The target is a eukaryotic glutaredoxin 2 C-terminal domain-containing protein.

Target sequence: MSDRTDLKAWQKSVQQPLRLLQRPRYVKTYLPEFVTRSSKDAFVKNHQLPPYEKPDWKSDKFTMDERWALYNDQSNDAALIAEVNEKLKDLEPLICCEDCCTEGGLSLDDIDLWSRLRSLTIVKGLVFPPKVRAYMDNLAEKGDCPLYDAIAI

Starting minibinder sequence: SRERRERARMILELAGFMARLEPAIYLGEEARERARREFEERIRGASPEDRERAEEIFESWVADFRS

Modelled complex:
């Protein structure tokens, strides 16, 4: 089983824009994990947005109102979505087929990649290239794990 | 083969497990410990090589690869 350093590099390349897009959406949708005010506050306090680091973010340097203001600031979303859409084009040639990402069938690489792609579906406006879209849909069906398309914002 | 089909099923189950618990893992230590126990149960029958790789993926996920 080979180590797909190319897929890891791709995932790293979307990490910062994903935090800025996905983390606020997790607390703004009706996901069961975040339905209460207290659970939303806990998530926000524990999950910093770039460029801030976790120790500073969790400290007295920020009030909860300031953390929420940053979570609610969507002024850069269009640019971030465009950035992720360009990187999704780079992903398509890395996936071998619509049924698995690495030649030879389903592998542990799919656990890492598919789970990431699912989290991206919470972001309305992302454009998944055809092979990537089919891959995501196929594993959602076979694994009985719905994507977030219906609740995307 | 039967072995290949069983492995494929395990991979689909693990992918779904990780994806469904991904938002909850951020909620705190108790949720993370419960997720860890459920994860270990799912990989119990996997080969030593697959268990080691799956543990790497889980720990990376829990360590907040976004940090």
């Amino acid at each position: 089983m080979s180590d797909r350093t190319d897929l890891k590099a791709w995932q790293k390349s979307v990490q910062q824009p994903l935090r800025l897009l996905q983390r606020p959406r997790y607390v703004k949708t009706y996901l069961p994990e975040f339905v209460t005010r207290s659970s939303k506050d806990a998530f926000v306090k524990n999950h910093q947005l770039p460029p801030y680091e976790k120790p500073d973010w969790k400290s007295d340097k920020f009030t909860m109102d300031e953390r929420w203001a940053l979570y609610n600031d969507q002024s850069n979303d269009a640019a971030l979505i465009a950035e992720v859409n360009e990187k999704l084009k780079d992903l398509e040639p890395l996936i071998c087929c619509e049924d698995c990402c690495t030649e030879g069938g389903l592998s542990l690489d799919d656990i890492d990649l598919w789970s990431r792609l699912r989290s991206l579906t919470i972001v309305k406006g992302l454009v998944f290239p055809p092979k990537v879209r089919a891959y995501m849909d196929n594993l959602a069906e076979k694994g009985d794990c719905p994507l977030y398309d219906a609740i995307a914002i | 083969s039967r072995e290949r089909r069983e492995r494929a099923r395990m991979i689909l189950e693990l992918a779904g497990f990780m994806a469904r618990l991904e938002p909850a893992i951020y909620l705190g230590e108790e949720a993370r410990e419960r997720a860890r126990r459920e994860f270990e149960e799912r990989i119990r029958g996997a080969s030593p090589e697959d268990r080691e790789r799956a543990e790497e993926i889980f720990e990376s996920w829990v360590a907040d690869f976004r940090s």

Every structure and binding outcome described here is a computed prediction, not a measurement.

## Position 65

With the starting design as the reference, what does F to A at position 65 do? Predicted binding is stronger. F65, in the binder's third helix, only grazes target R19 and R116, whereas A65 makes a backbone hydrogen bond to target H47. Removing a bulky ring that does little packing may let this end of the helix settle differently. The mutant becomes the reference.

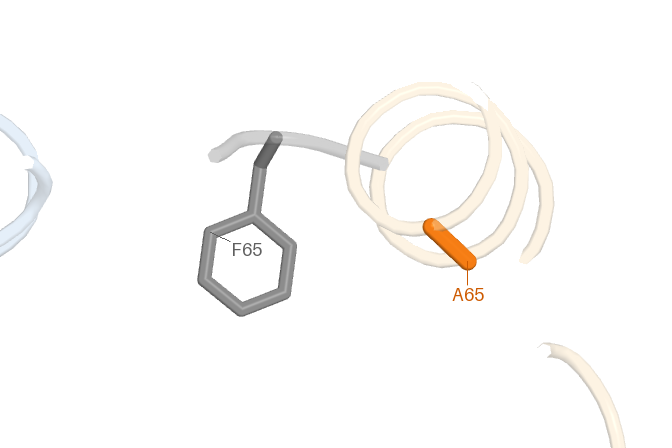
F to A at position 65, with the old binder laid onto the new pose, the old side chain gray and the new one orange; target residues, blue in close-ups, are too distant to appear here. Throughout, dashed lines are the polar contacts of just the one model drawn; only those that persist from model to model count as bonds in the text.

## Position 22

How does E to R at position 22 fare? It comes out ahead in the prediction. In the first helix, E22 hydrogen bonds to target Q22 and Y26 and rests against the latter. R22 instead hydrogen bonds to target S115, though it lies near the like charge of target R116.

Elsewhere, binder A65 gains a backbone hydrogen bond to target K54, while binder A15 and A19 give up contacts with target S115, and A19 also leaves target R118. Arginine's long reach to a serine may outweigh these costs. The swap is carried forward.

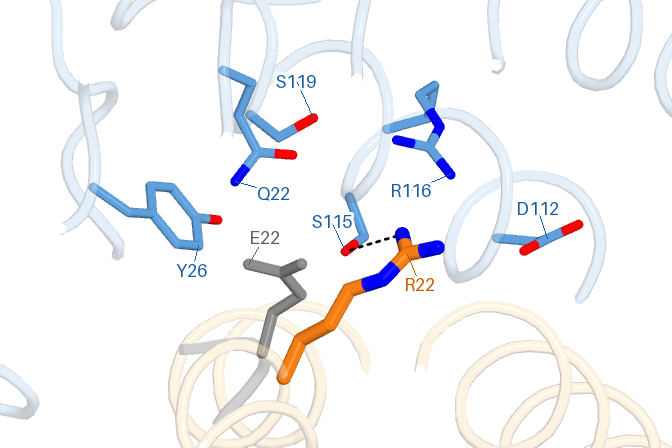
E to R at position 22, with target Q22, Y26, S115 and R116.

## Position 67

Does S to Q at position 67, the binder's last residue, make a difference? Predicted binding is essentially unchanged. Glutamine keeps the backbone hydrogen bond to target Q48 but loses serine's bond to target R19. A backbone bond from binder A65 to target H47 appears and may compensate. The reference keeps S67.

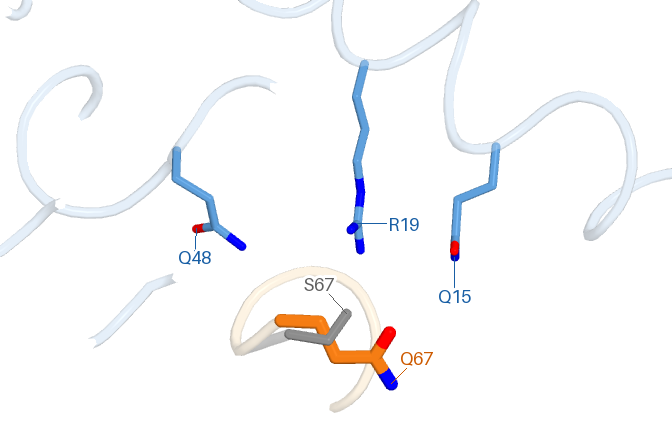
S to Q at position 67, with target Q15, R19 and Q48.

## Position 49

What follows from E to A at position 49, in the third helix? The mutant comes out level in the prediction. E49 only brushes target M1, and alanine has no lasting contact, so there seems to be little to lose. The swap is not kept.

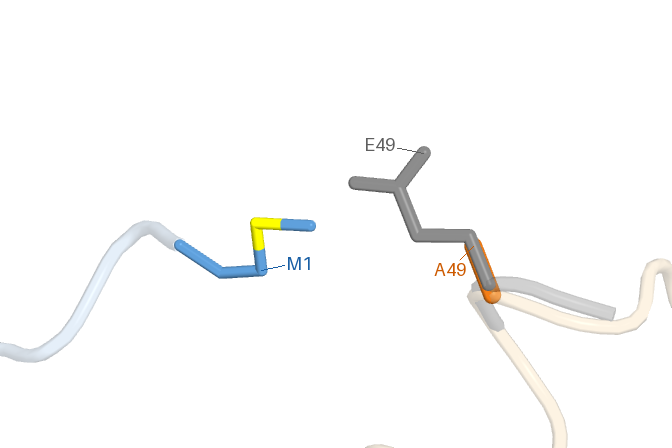
E to A at position 49, with target M1.

## Position 27

What about L to F at position 27, in the first helix? Predicted binding stays about the same. Both side chains lie against target F34, which suggests that either hydrophobic group serves. Binder L12 and A19 pick up some packing and binder I11 loses touch with target L108, to no net effect. L27 stays.

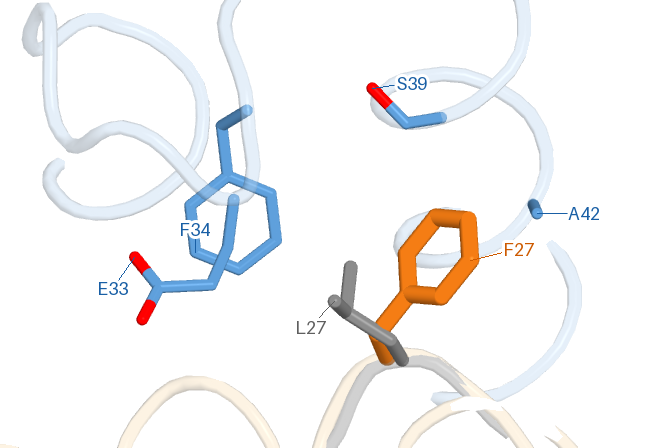
L to F at position 27, with target E33, F34, S39 and A42.

## Position 14

How does the same swap, L to F, play out at position 14? Predicted binding is again about unchanged. L14, in the first helix, sits against target I111, and the larger ring also reaches target L108. Neighbouring binder A15 loses its own contact with I111, however, so packing may simply be redistributed. The reference keeps L14.

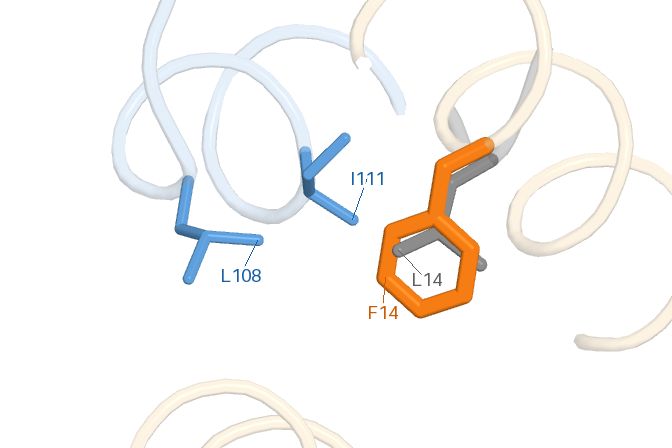
L to F at position 14, with target L108 and I111.

## Position 8

What happens with A to Y at position 8, early in the first helix? The prediction puts it about even with the reference. Alanine hardly reaches target L106, while tyrosine leans on it, and binder I11 gains contact with target I111. The contacts do not explain why this extra packing brings no benefit. A8 remains.

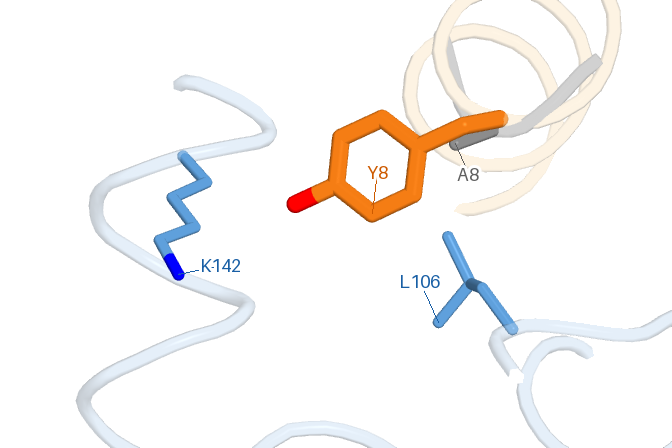
A to Y at position 8, with target L106 and K142.

## Position 49 again

Does E to F at position 49 shift anything? Predicted binding holds steady. The ring finds no stable partner to replace glutamate's faint contact with target M1. Acidic, small and aromatic side chains all fare alike here, suggesting that this position lies outside the working interface. E49 is retained.

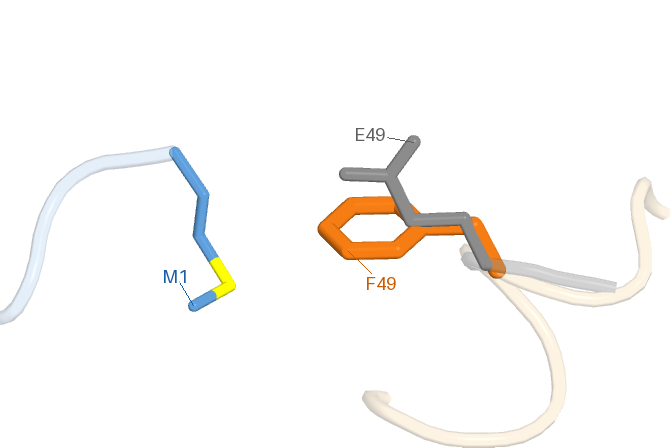
E to F at position 49, with target M1.

## Position 22 again

Where does R to D at position 22 leave the design? It comes out far behind in the prediction. Aspartate gives up the hydrogen bond to target S115 and takes up glutamate's earlier contacts with target Q22 and Y26. Binder A15 and A19 regain contact with target S115, but binder A65 loses its backbone bond to target K54.

Both acidic residues trail arginine, perhaps because a negative charge sits poorly near target D112, despite the nearby positive R116 of the target. The reference keeps R22.

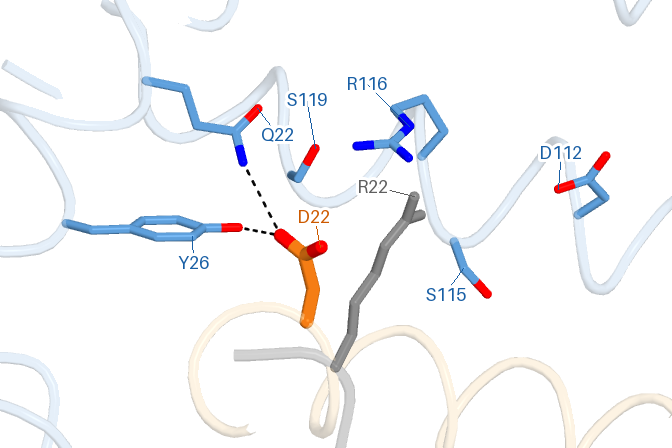
R to D at position 22, with target Q22, Y26, D112, S115 and R116.

## Position 61

What is the effect of W to H at position 61, in the third helix? Predicted binding is improved. Tryptophan lies against target I111 and S115 and hydrogen bonds to target D112. Histidine, whose ring can also donate a hydrogen bond, keeps the link to D112 and rests on target R116.

The smaller ring may make room for the first helix, since binder I11 now meets target I111, and binder M18 and A19 meet target S115. The gain comes even though binder R22 loses its bond to S115, and binder D64 its bond to target Q15 and salt bridge with target R19. This mutant becomes the reference.

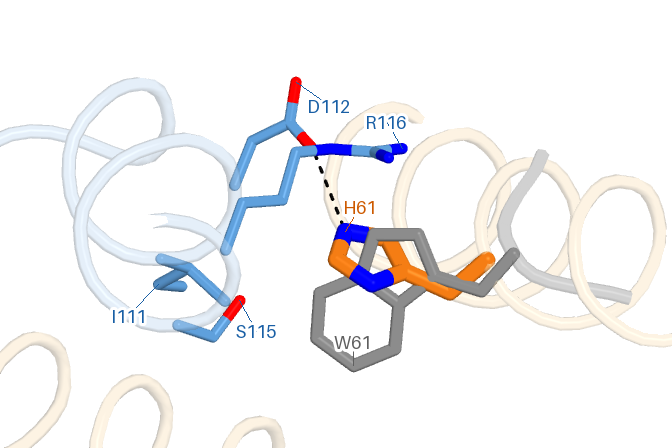
W to H at position 61, with target I111, D112, S115 and R116.

## Position 53

How does the third helix take R to V at position 53? Predicted binding is about the same. Arginine forms salt bridges with target D3 and D109 and touches target L108. Valine drops the salt bridges, keeps L108 and adds target M1. Salt bridges exposed to water often contribute little, which may be why a small hydrophobic residue can stand in. R53 stays.

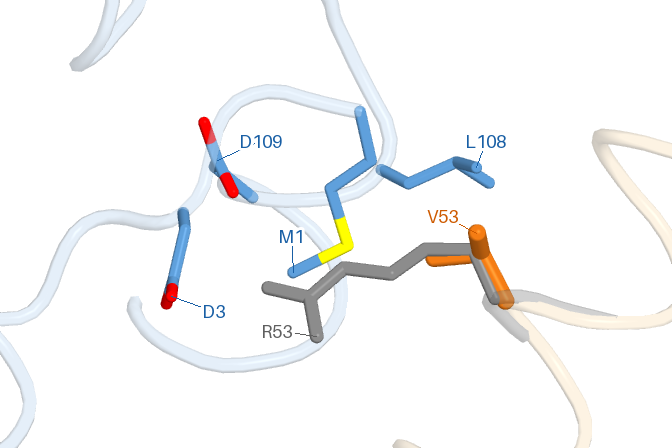
R to V at position 53, with target M1, D3, L108 and D109.

## Position 18

What does M to Q at position 18, in the first helix, bring? Predicted binding is much weaker. Methionine fits against target I111 and S115, while glutamine keeps only I111. Binder I11, R22 and H61 also lose contacts with target L108, S119 and R116 respectively, and the return of binder D64's links to target Q15 and R19 does not make up for it.

The two side chains are similar in size, so the likely problem is a polar amide in a spot that suits a hydrophobic group. M18 is retained.

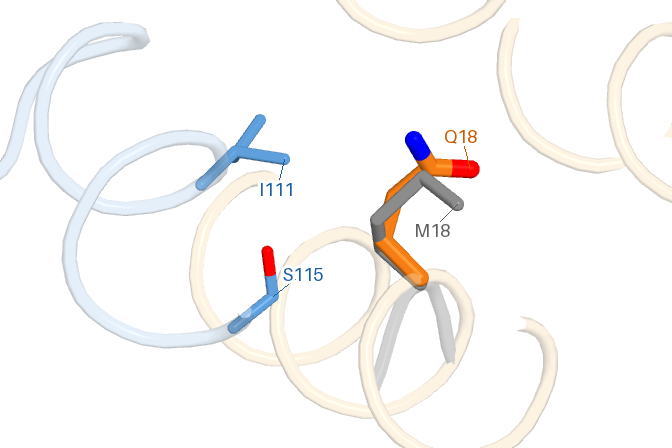
M to Q at position 18, with target I111 and S115.

## Back to position 22

How does R to A at position 22 compare with the reference? Predicted binding is reduced. In the current reference, R22 runs along target S115 and R116 and hydrogen bonds to target S119. Alanine scarcely reaches target Y26 and S119, and binder I11 slips away from target L108 and I111. This suggests that arginine contributes through its own contacts, beyond merely replacing an acid. R22 stays.

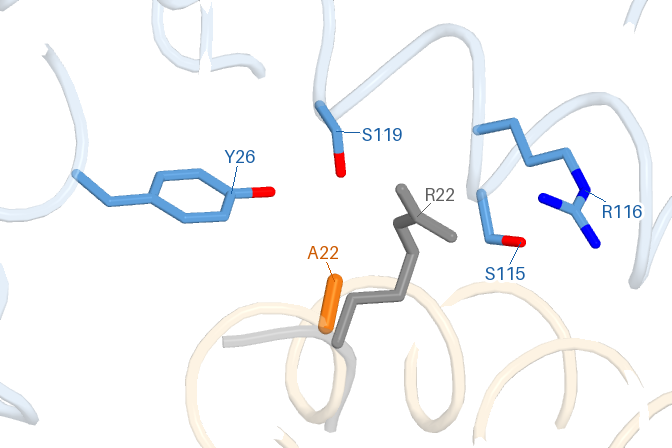
R to A at position 22, with target Y26, S115, R116 and S119.

## Position 12

Does L to W at position 12, in the first helix, change the picture? The mutant comes out roughly level in the prediction. Tryptophan touches the same target residues as leucine, L106 and K142, so its bulk finds no new partner. Binder I11 loses contact with target L108 and I111 at no evident cost. The swap is set aside.

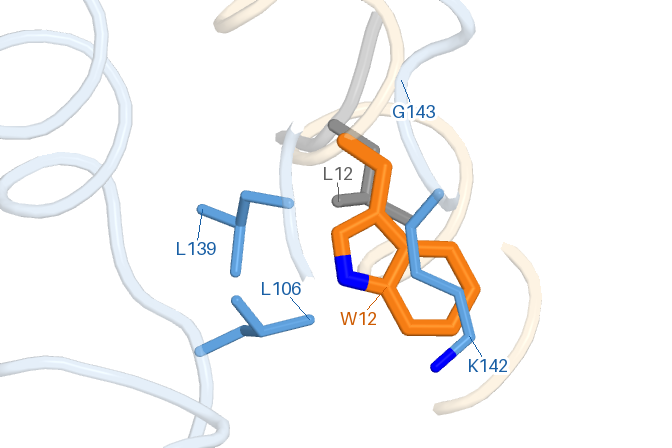
L to W at position 12, with target L106, L139, K142 and G143.

## Position 20

What comes of R to Q at position 20, also in the first helix? Predicted binding hardly moves. Arginine hydrogen bonds to the backbone of target D144 and rests on target C145, whereas glutamine only skims target E33, R118 and C145. Arginine's contacts here appear dispensable, but the reference keeps R20.

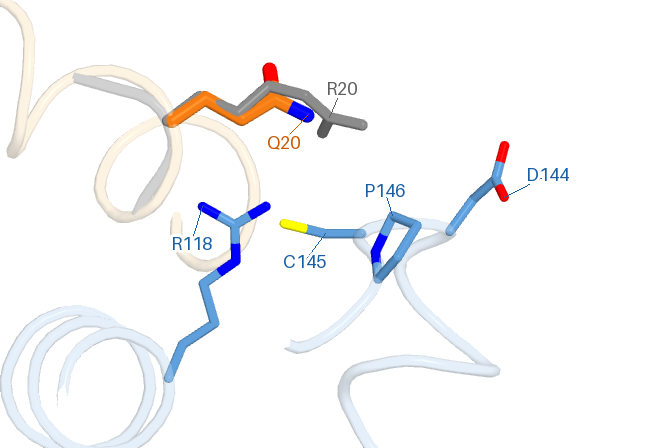
R to Q at position 20, with target R118, D144, C145 and P146.

## Position 57

And I to N at position 57, in the third helix? Predicted binding is sharply reduced. Isoleucine nestles against target L108 and D112, while the polar asparagine makes only glancing contact with target I111 and D112.

The first helix changes too. Binder I11 and M18 lose packing, binder R7 bonds to the backbone of target L106, and binder R22 trades target S119 for D112 and S115. The new polar contacts apparently cannot replace the lost hydrophobic fit. I57 remains.

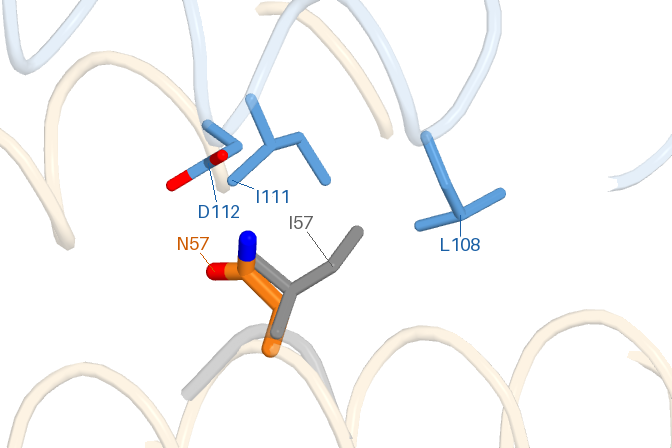
I to N at position 57, with target L108, I111 and D112.

## Position 12 again

How does the design respond to L to S at position 12? Predicted binding is effectively unchanged. Serine loses target L106 but still touches target K142. With both tryptophan and serine tolerated, this position seems to demand no particular size or hydrophobicity. The reference keeps L12.

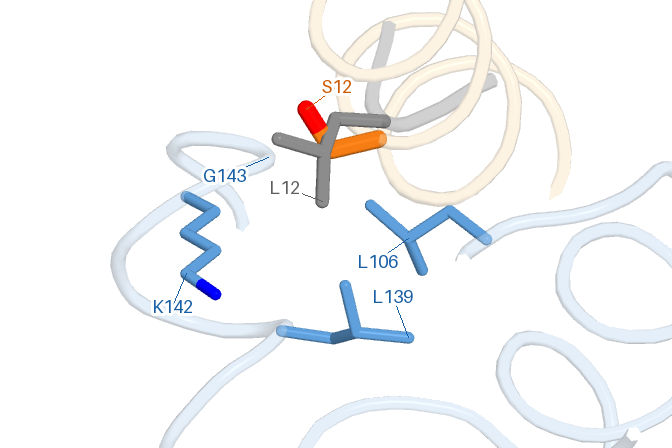
L to S at position 12, with target L106, L139, K142 and G143.

## Position 15

What does A to W at position 15, in the first helix, do? The mutant falls far behind in the prediction. Alanine touches only target I111, while tryptophan spreads across target L106, D110, I111, W114, L139 and G143.

Although some contacts also appear elsewhere, binder I11 loses target I111, and binder M18 and A19 lose target S115. The large ring probably wedges the helix away from its close fit, so touching more of the target need not mean fitting it better. A15 stays.

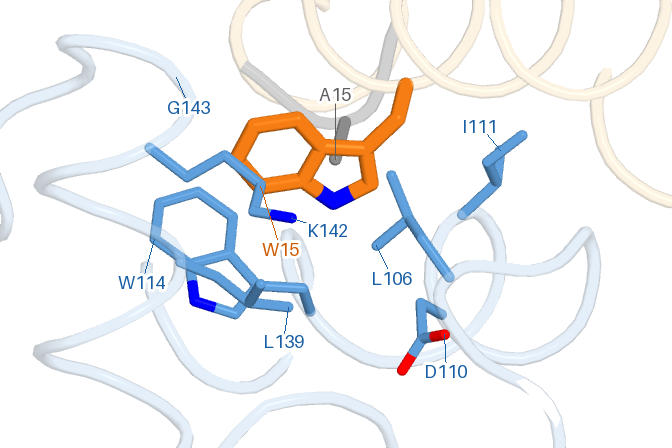
A to W at position 15, with target L106, D110, I111, W114, L139 and G143.

## Position 7

What results from R to E at position 7, in the first helix? Predicted binding is much as before. Arginine only grazes target L106 and L108, and glutamate has no persistent contact, so the charge reversal probably falls too far out to matter. Binder L12 gains target L139 and binder Y26 gains target F34, without evident benefit. The swap is not adopted.

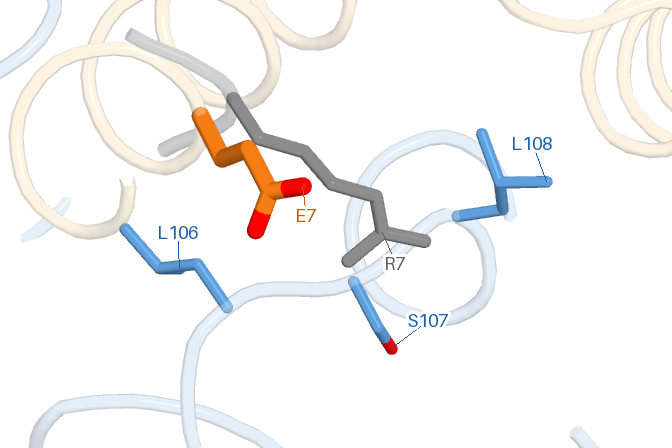
R to E at position 7, with target L106, S107 and L108.

## What this target wants

The best design carries F to A at position 65, E to R at position 22 and W to H at position 61. Its predicted binding is far stronger than that of the starting design, and its interface is modelled with confidence.

Final sequence: SRERRERARMILELAGFMARLRPAIYLGEEARERARREFEERIRGASPEDRERAEEIFESHVADARS

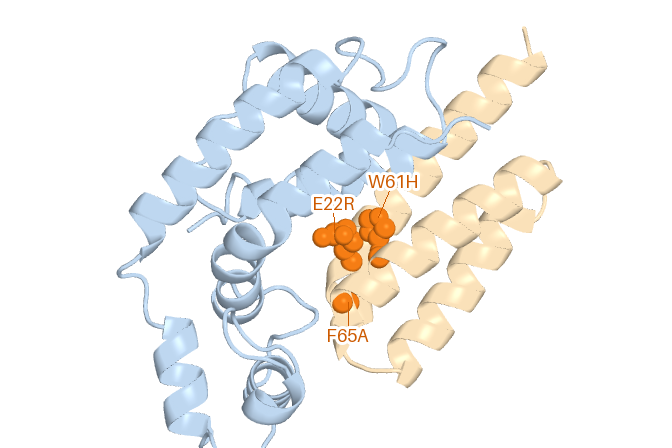
The whole final complex, with the target pale blue, the binder pale orange and the side chains that differ from the start as orange spheres.

The predictions favor a binder whose first and third helices fit closely over the target stretch from L106 to S119. That fit calls for hydrophobic side chains at binder positions 18 and 57, with methionine against target I111 and S115 and isoleucine against target L108 and D112. It also calls for a small residue, alanine, at position 15.

Beside this core, the predictions favor arginine at position 22, reaching target S115 and S119, and histidine over tryptophan at position 61, bonded to target D112. Alanine is preferred to phenylalanine at position 65. Positions 7, 8, 12, 14, 20, 27, 49, 53 and 67 tolerate the swaps tried, although 14 and 27 are tested only with another hydrophobic residue.

For strong predicted binding, avoid a polar amide at position 18 or 57, a bulky ring at position 15, and an acidic or very short side chain at position 22.